Q: The target is a bacterial carrier domain-containing protein, possibly just one domain of it.

Target sequence: MLQNQDHILQRLTAVFRDVLDLDDLELKLTTTANDVEGWDSLAHVRLMVATEQEFKVRLTTVEVSSLKNVGELVSAIAEKTTAKAS

Starting nanobody: DVQLVESGGGLVQPGGSLRLSCAASGFTSNNVILGWFRQAPGKEREFIGGISLYYGLTYYAVSVKGRFTISRDNSKNTLYLQMNSLRPEDTAVYYCAAMSLYSSRRGNRFDYWGQGTLVTVSS

Structure prediction before any mutation:
């Protein structure tokens, strides 16, 4: 469980670093948008689309608008990619 | 060819309302953010709000939240900016802009811009 989430979190961290232009960013499951410089509502949409592209998943509008933290995003990715995590 | 054409600018009194339109065409997918920017004389261009075509979610700068509403007419490929309770500090050239979410994950870059429409808020 945690190892699968750690793999997803590592890949997600690379996506966030790229989109937000924050090369030293570290994500934790408890990280929220308020914890990360530049993660405003515009960046949020960019991050979600980039996440869909990285993991080859589709996020619904409700999922995108209701996420509370990185952990919820990792969980959504895990649910959608369990057989396709590569 | 991506094209963005603004209209609807003009002179309005403080407390008044104005509706801007942006005719947007030439996009090959809905992985696009359409946004409104404004630039007052001598100031830097300011992002005021936008809409993700993919998710249909809207967002606003704090300075205009509650006063401005962004909406879209899918049948006409038109983005609207409804501006209420206008103040003299809202005086600016308003631009429609677009970002393709496929072209780069690095940085925030709006690559497509309209010519702008002037909004003047004055007594």
């Amino acid at each position: 469980m945690l190892q699968n989430q750690d793999h997803i979190l590592q890949r997600l961290t690379a996506v966030f670093r790229d989109v937000l232009d924050l090369d030293d960013l570290e994500l934790k499951l408890t990280t929220t948008a308020n914890d990360v410089e530049g993660w405003d509502s515009l960046a949020h949409v960019r991050l979600m689309v980039a996440t869909e592209q990285e993991f080859k998943v589709r996020l619904t509008t409700v999922e995108v608008s209701s996420l509370k933290n990185v952990g919820e995003l990792v969980s959504a990715i895990a649910e959608k990619t369990t057989a396709k995590a590569s | 060819d991506v094209q963005l054409v603004e209209s609807g600018g003009g002179l309005v009194q403080p407390g008044g309302s104005l509706r801007l339109s942006c005719a947007a065409s030439g996009f090959t997918s809905n992985n696009v953010i359409l946004g409104w920017f404004r630039q007052a004389p001598g100031k830097e261009r300011e992002f005021i709000g936008g809409i993700s075509l993919y998710y249909g979610l809207t967002y606003y700068a704090v300075s205009v939240k509650g006063r401005f509403t962004i909406s879209r007419d899918n049948s006409k490929n038109t983005l609207y900016l409804q501006m209420n309770s206008l103040r003299p500090e809202d005086t600016a050239v308003y631009y429609c802009a677009a970002m393709s979410l496929y072209s780069s994950r690095r940085g925030n870059r709006f690559d497509y811009w309209g010519q702008g429409t002037l909004v003047t808020v004055s007594s």

A: Every structure and outcome here reflects a computed prediction of the interface, not a laboratory measurement.

Q: With residues numbered sequentially along each chain, the first step changes the binder's Y to N at position 102, in CDR3. Should this be considered a predicted gain-of-binding variant?

A: No, predicted binding is neutral. The tyrosine rests against the target's Q53, which the shorter asparagine hardly reaches, so that contact seems dispensable. The starting nanobody remains the best design so far.

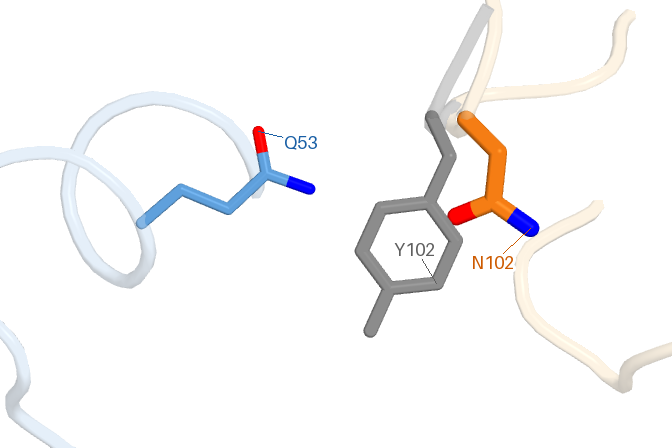
Y to N at position 102 beside target Q53, with the old side chain gray, the new one orange and the target blue. Throughout, dashed lines are the polar contacts of just the one model drawn; the description keeps to bonds found in a majority of the models.

Q: With R to H at position 105, in CDR3, does the modelled binder still hold onto the target as well as before?

A: Yes, about as well in the prediction. The arginine's backbone hydrogen bonds to the backbone of target V19, while the histidine makes a backbone hydrogen bond with target R46. Binder L101 gains contact with target V45, and binder Y59 loses target L42. These exchanges may balance, and the mutation is not kept.

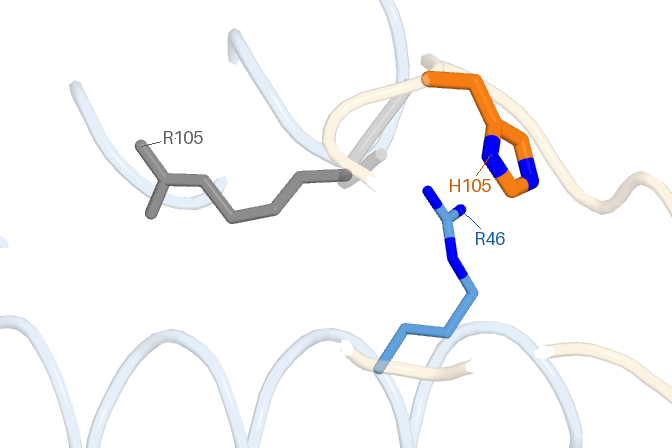
R to H at position 105 near target R46, with the old binder laid onto the new pose.

Q: Assess whether I to L at position 33, in CDR1, with L to P at position 101 and N to I at position 108, in CDR3, damages predicted binding.

A: It does; predicted binding suffers, and the variant cannot be placed reliably. Beforehand, binder I33 touches target L42 and V45, binder L101 touches target R46 and V49, and binder N108 hydrogen bonds to that same arginine. Proline may distort the loop, and isoleucine's side chain cannot hydrogen bond, but no single mutation can be blamed.

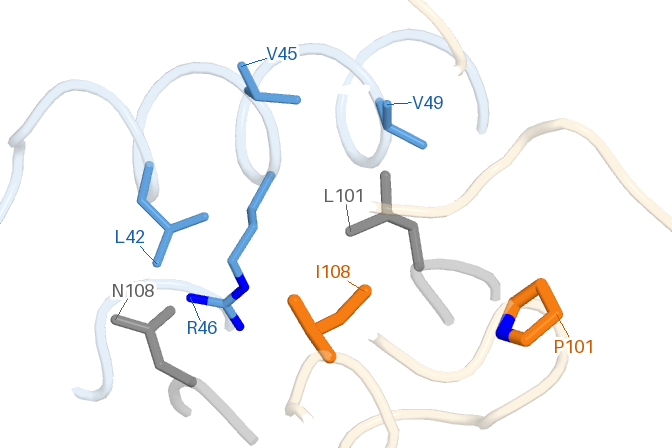
N to I at position 108 and L to P at position 101, laid onto the earlier pose near target L42, V45, R46 and V49.

Q: Should I expect Y to G at position 59, in CDR2, to leave binding intact, or change it?

A: Expect it to stay intact. The ring lies against target S41 and L42, whereas glycine only grazes S41. The ring therefore seems to add little in this design, and the starting sequence stays in place.

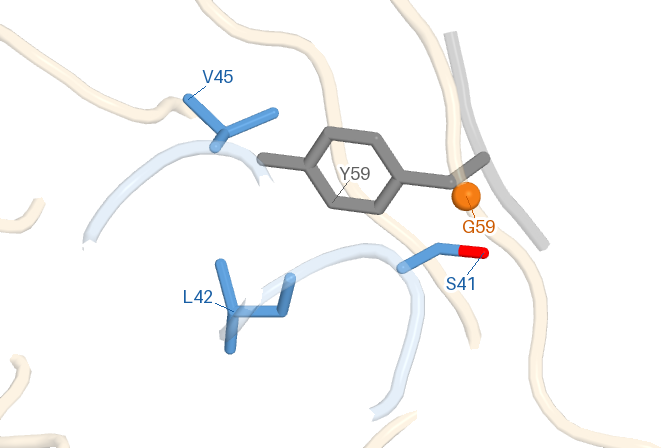
Y to G at position 59 near target S41, L42 and V45.

Q: Take Y to F at position 54, in CDR2, with L to F at position 101 and N to H at position 108. Is this a stronger predicted binder?

A: No, it is predicted to be weaker, with no dependable pose. Binder Y54 loses the hydroxyl available for hydrogen bonding near target E52 and R58, and both CDR3 residues beside target R46 become bulkier. Crowding is plausible, but the effects cannot be separated.

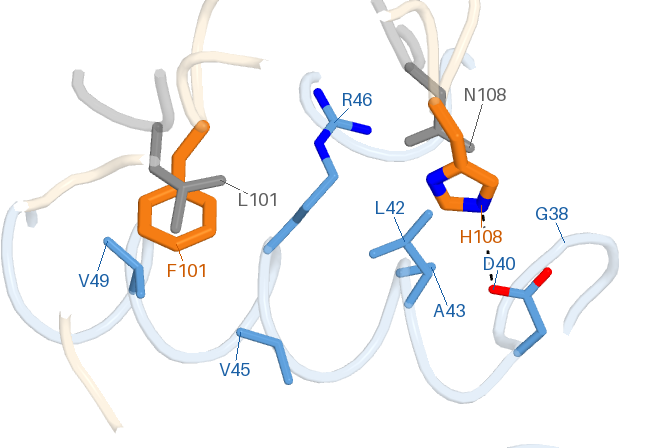
L to F at position 101 and N to H at position 108, with target residues including D40, L42, R46 and V49.

Q: I'm curious whether Y to S at position 54 leaves the target bound more firmly in the prediction than the best design so far does.

A: Yes, more firmly as modelled, and this becomes the best design so far. The tyrosine contacts and hydrogen bonds to target E52 and R58, while serine only brushes target V49. The binder also loses Y102's contact with target Q53, R106's salt bridge to target D18 and G107's backbone bond to target V19. These losses do not explain the improvement, although binder R105 now forms salt bridges with target D18, D21 and D23, which may compensate.

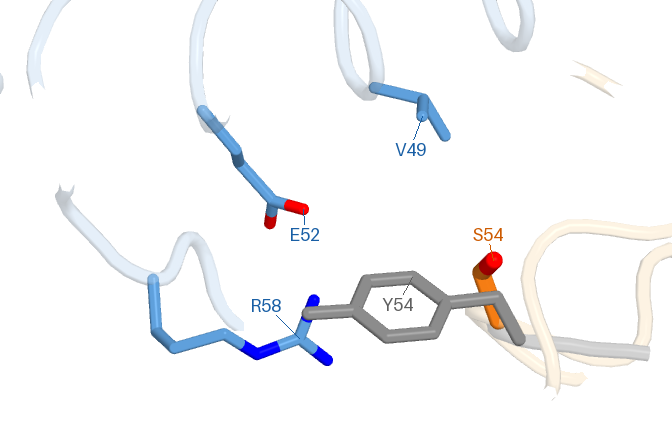
Y to S at position 54 near target V49, E52 and R58.

Q: Building on S54, should R to Y at position 109, in CDR3, count as a predicted gain of binding?

A: No, it is predicted to lose binding. Neither residue contacts the target steadily. Binder R106 gains salt bridges to target D18 and D23, while binder N108 loses a hydrogen bond to target D40, so the effect may pass indirectly through the loop.

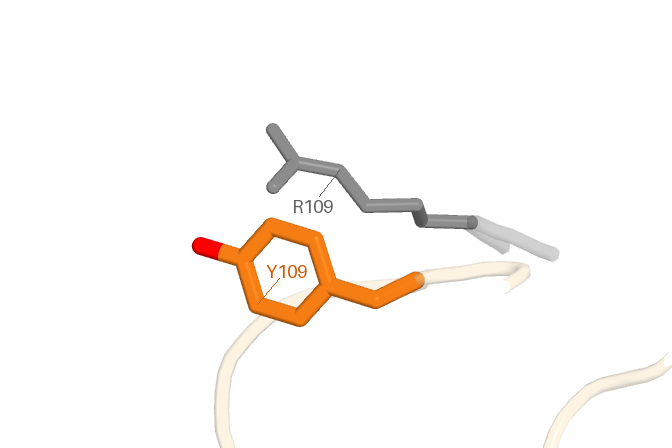
R to Y at position 109, with no target residue close enough to draw.

Q: With R to H at position 105, now alongside S54, does the modelled binder hold on as well as before?

A: No, it is predicted to hold on less well. Here the arginine pairs with the target's acidic D18, D21 and D23, and the shorter, mostly uncharged histidine makes no lasting contact. The same mutation is probably neutral in the starting design because R105 has no such salt bridges to lose there.

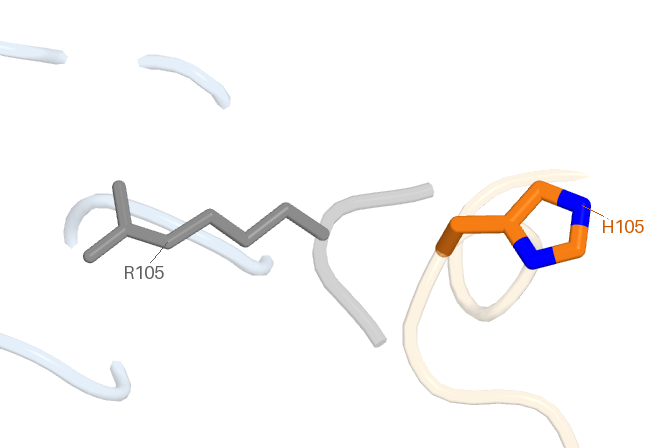
R to H at position 105, with the old binder laid onto the new pose and no target residue near enough to draw.

Q: Assess whether I to V at position 33 damages predicted binding.

A: It does; computed binding suffers. Isoleucine sits against the hydrophobic L42 and V45 on a target helix. Valine, one carbon smaller, scarcely reaches either, which suggests that this spot rewards the extra reach.

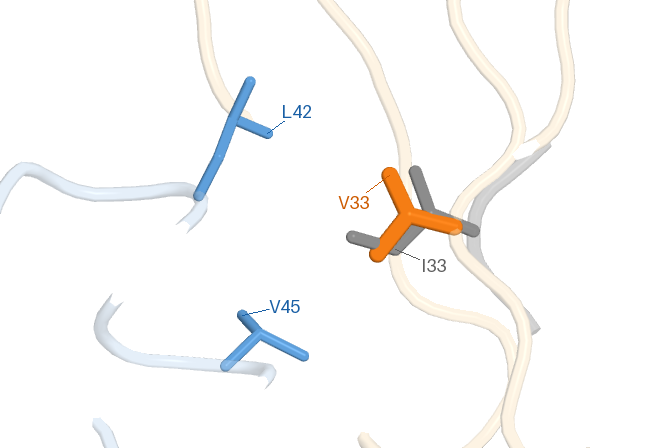
I to V at position 33 beside target L42 and V45.

Q: Should I expect R to Y at position 105 to leave binding intact, or change it?

A: Expect a change for the worse. The variant has no trustworthy pose, so its contacts are unknown. Like histidine, tyrosine lacks arginine's full positive charge, which probably matters beside the target's aspartates.

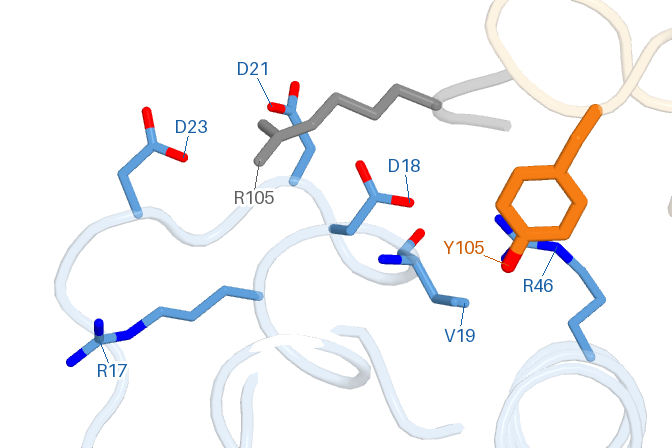
R to Y at position 105, laid onto the earlier pose near target residues including D18, D21 and D23.

Q: Combine Y to W at position 59, R to Y at position 105 and N to W at position 108. Is that a stronger predicted binder?

A: No, it is a weaker one in the prediction, and the pose shifts. Binder W59 keeps target V45 but not S41 or L42. Binder Y105 trades the salt bridges for contacts around target V15 and V19 and hydrogen bonds to target E54 and the A50 backbone. Binder W108 leaves target D40 and L42 for V49, A50 and Q53. With binder I33, S52 and Y55 also losing contacts, the new interactions apparently cannot repay a poorer fit around target L42 and V45.

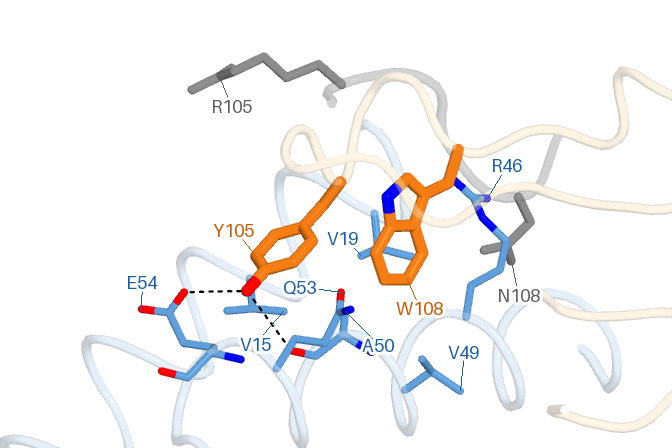
R to Y at position 105 and N to W at position 108 near target V19, R46, A50 and E54, with the old binder laid onto the new pose.

Q: I wonder whether Y to F at position 55, R to N at position 105 and G to M at position 107 leave the target more firmly bound in the model.

A: No, far less firmly as predicted, and no reliable pose emerges. Binder Y55, in CDR2, nestles among target V45, M48, V49 and V64 and hydrogen bonds to target E52, which phenylalanine's side chain cannot do. Asparagine removes the charge at 105, and methionine may strain CDR3 where glycine makes a backbone bond with target R46. Any of these could contribute.

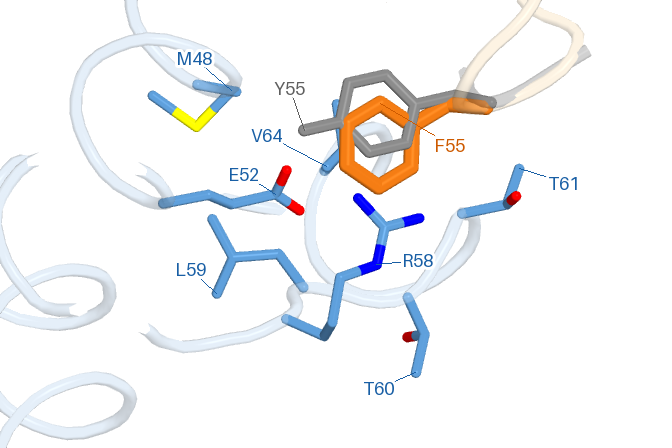
Y to F at position 55, laid onto the earlier pose near target M48, E52, T61 and V64.

Q: Do L to S at position 57, Y to V at position 59 and L to I at position 101 make a predicted gain-of-binding variant?

A: No, predicted binding falls sharply, and the placement is uncertain. Beforehand, binder L57 in CDR2 meets target T61 and S65, binder Y59 covers target S41, L42 and V45, and binder L101 meets target R46 and V49. Shrinking two side chains and reshaping the third may remove too much packing at once.

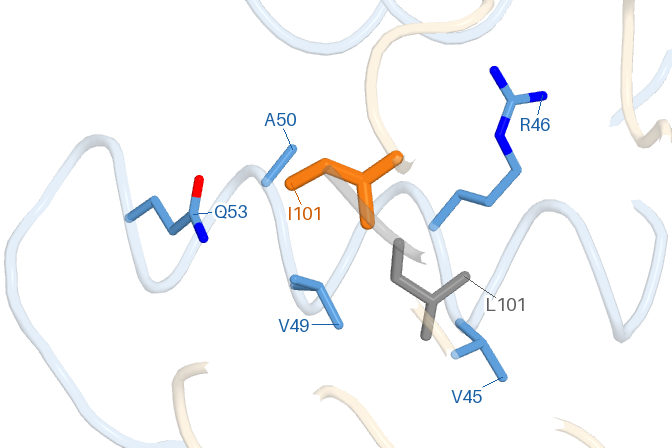
L to I at position 101 near target V45, R46, V49, A50 and Q53.

Q: With S to D at position 52, in CDR2, is the binder expected to hold on as well as before?

A: Yes, and even better by prediction, so D52 joins S54 in the best design so far. Both serine and aspartate touch target V45. The gains lie elsewhere: binder S54 makes a backbone hydrogen bond with target R58, binder Y55 leans on that arginine, and binder L101 reaches target V45. Aspartate is no natural partner for valine, so it may act by settling the loop.

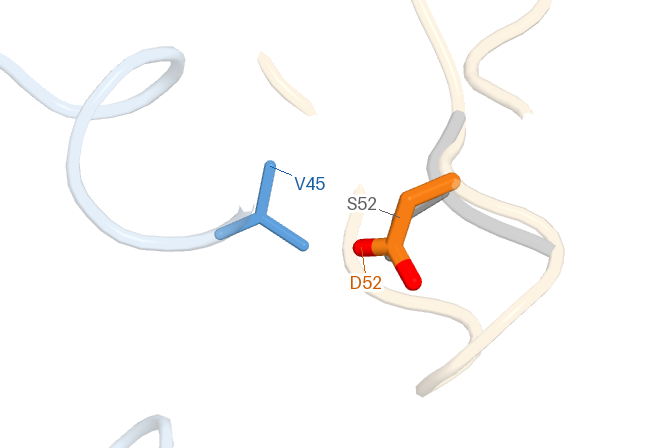
S to D at position 52 beside target V45.

Q: Assess whether N to I at position 31, in CDR1, with S to Y at position 54 and R to Y at position 109, damages predicted binding.

A: It doesn't; predicted binding improves, and all three are carried forward. Position 31 gives up target V49, position 54 takes up that contact in place of its bond to target R58, and position 109 still has no steady partner. Binder L101 gains a backbone bond with target R46, while binder Y55, L57 and L101 shed some packing. Tyrosines at 54 and 109 each fare worse in earlier comparisons, so context seems to matter, and no one mutation earns the credit.

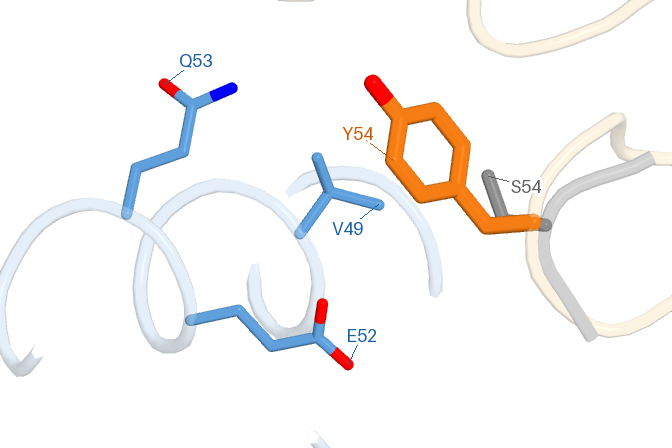
S to Y at position 54 near target V49, E52 and Q53.

Q: Should I expect Y to N at position 54 to leave this design's binding intact, or change it?

A: Expect it to worsen, so tyrosine stays. Both residues touch target V49, and the contacts alone do not explain the difference. In this setting, a ring may cover the valine better than a polar amide does.

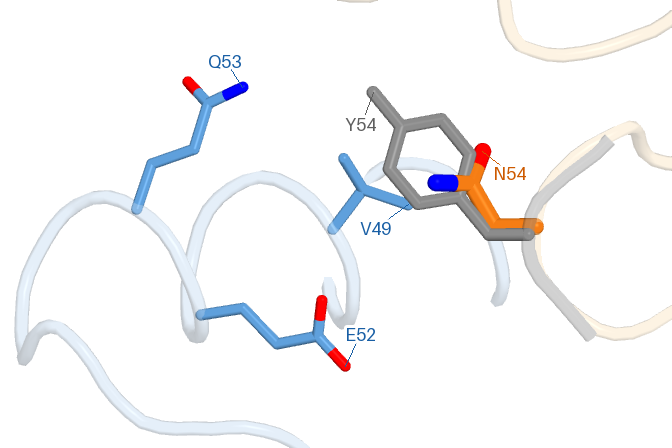
Y to N at position 54 near target V49, E52 and Q53.

Q: Is the variant with L to M at position 57, S to G at position 103 and Y to R at position 109 a stronger predicted binder?

A: No, it is predicted to bind about as well, and is not kept. Methionine retains target T61 and adds V64. In CDR3, glycine loses serine's faint touch on target R46, and position 109 remains without a stable contact. Binder V32 gains target V45, but binder G107 and N108 lose hydrogen bonds to target R46 and A43, respectively, so the changes may cancel.

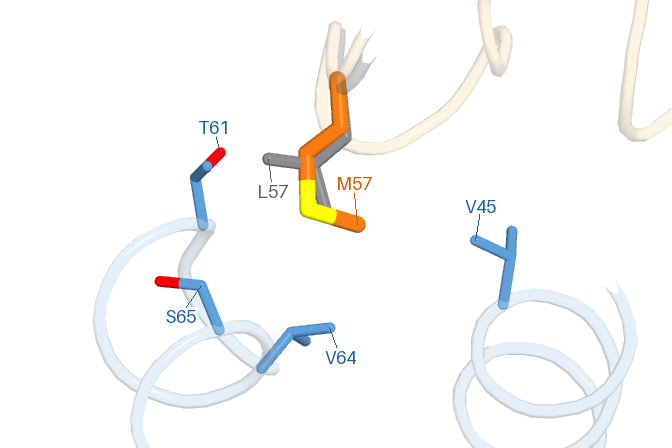
L to M at position 57 near target V45, T61, V64 and S65.

Q: Which design is best overall?

A: It carries N to I at position 31, S to D at position 52 and R to Y at position 109, with position 54 back to tyrosine. Its predicted binding is far better than the starting nanobody's, with moderate confidence in the interface.

Its sequence: DVQLVESGGGLVQPGGSLRLSCAASGFTSNIVILGWFRQAPGKEREFIGGIDLYYGLTYYAVSVKGRFTISRDNSKNTLYLQMNSLRPEDTAVYYCAAMSLYSSRRGNYFDYWGQGTLVTVSS

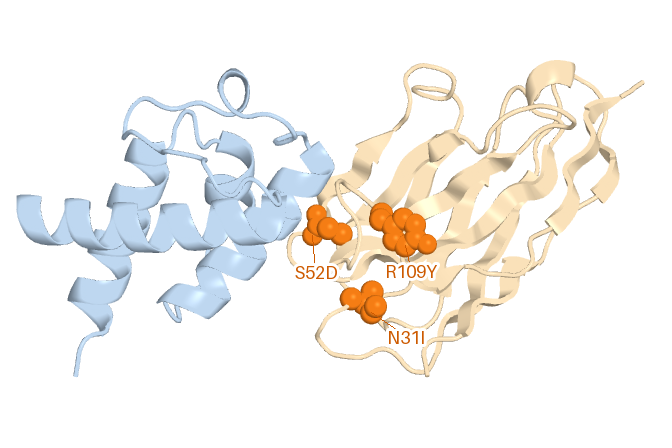
The whole final complex, with the target pale blue, the binder pale orange and side chains that differ from the start as orange spheres.

Q: What does this target want from a binder?

A: The predictions favor hydrophobic cover for the target helix bearing L42, V45 and V49. Binder I33, framework F47, Y59 and F110 gather around target L42, while binder M99 and L101 lie along target R46. Binder Y55 supplies both a ring for the helix and a hydrogen bond to target E52. Nearby, the predictions favor aspartate at binder position 52 and, in the final setting, tyrosine over asparagine at 54.

They also favor designs that keep compact hydrogen bonding residues in CDR3, with G107 at target R46 and N108 at target D40 and A43, and an arginine facing the target's acidic patch. That is R105 in the design carrying only S54, and R106, paired with target D21, in the final one.

They disfavor shortening binder I33, removing an arginine engaged in salt bridges, and the combined mutations that replace N108 or disturb several helix contacts together. Positions 54, 105 and 109 fare differently in different backgrounds, so a result there needs rechecking whenever other residues change.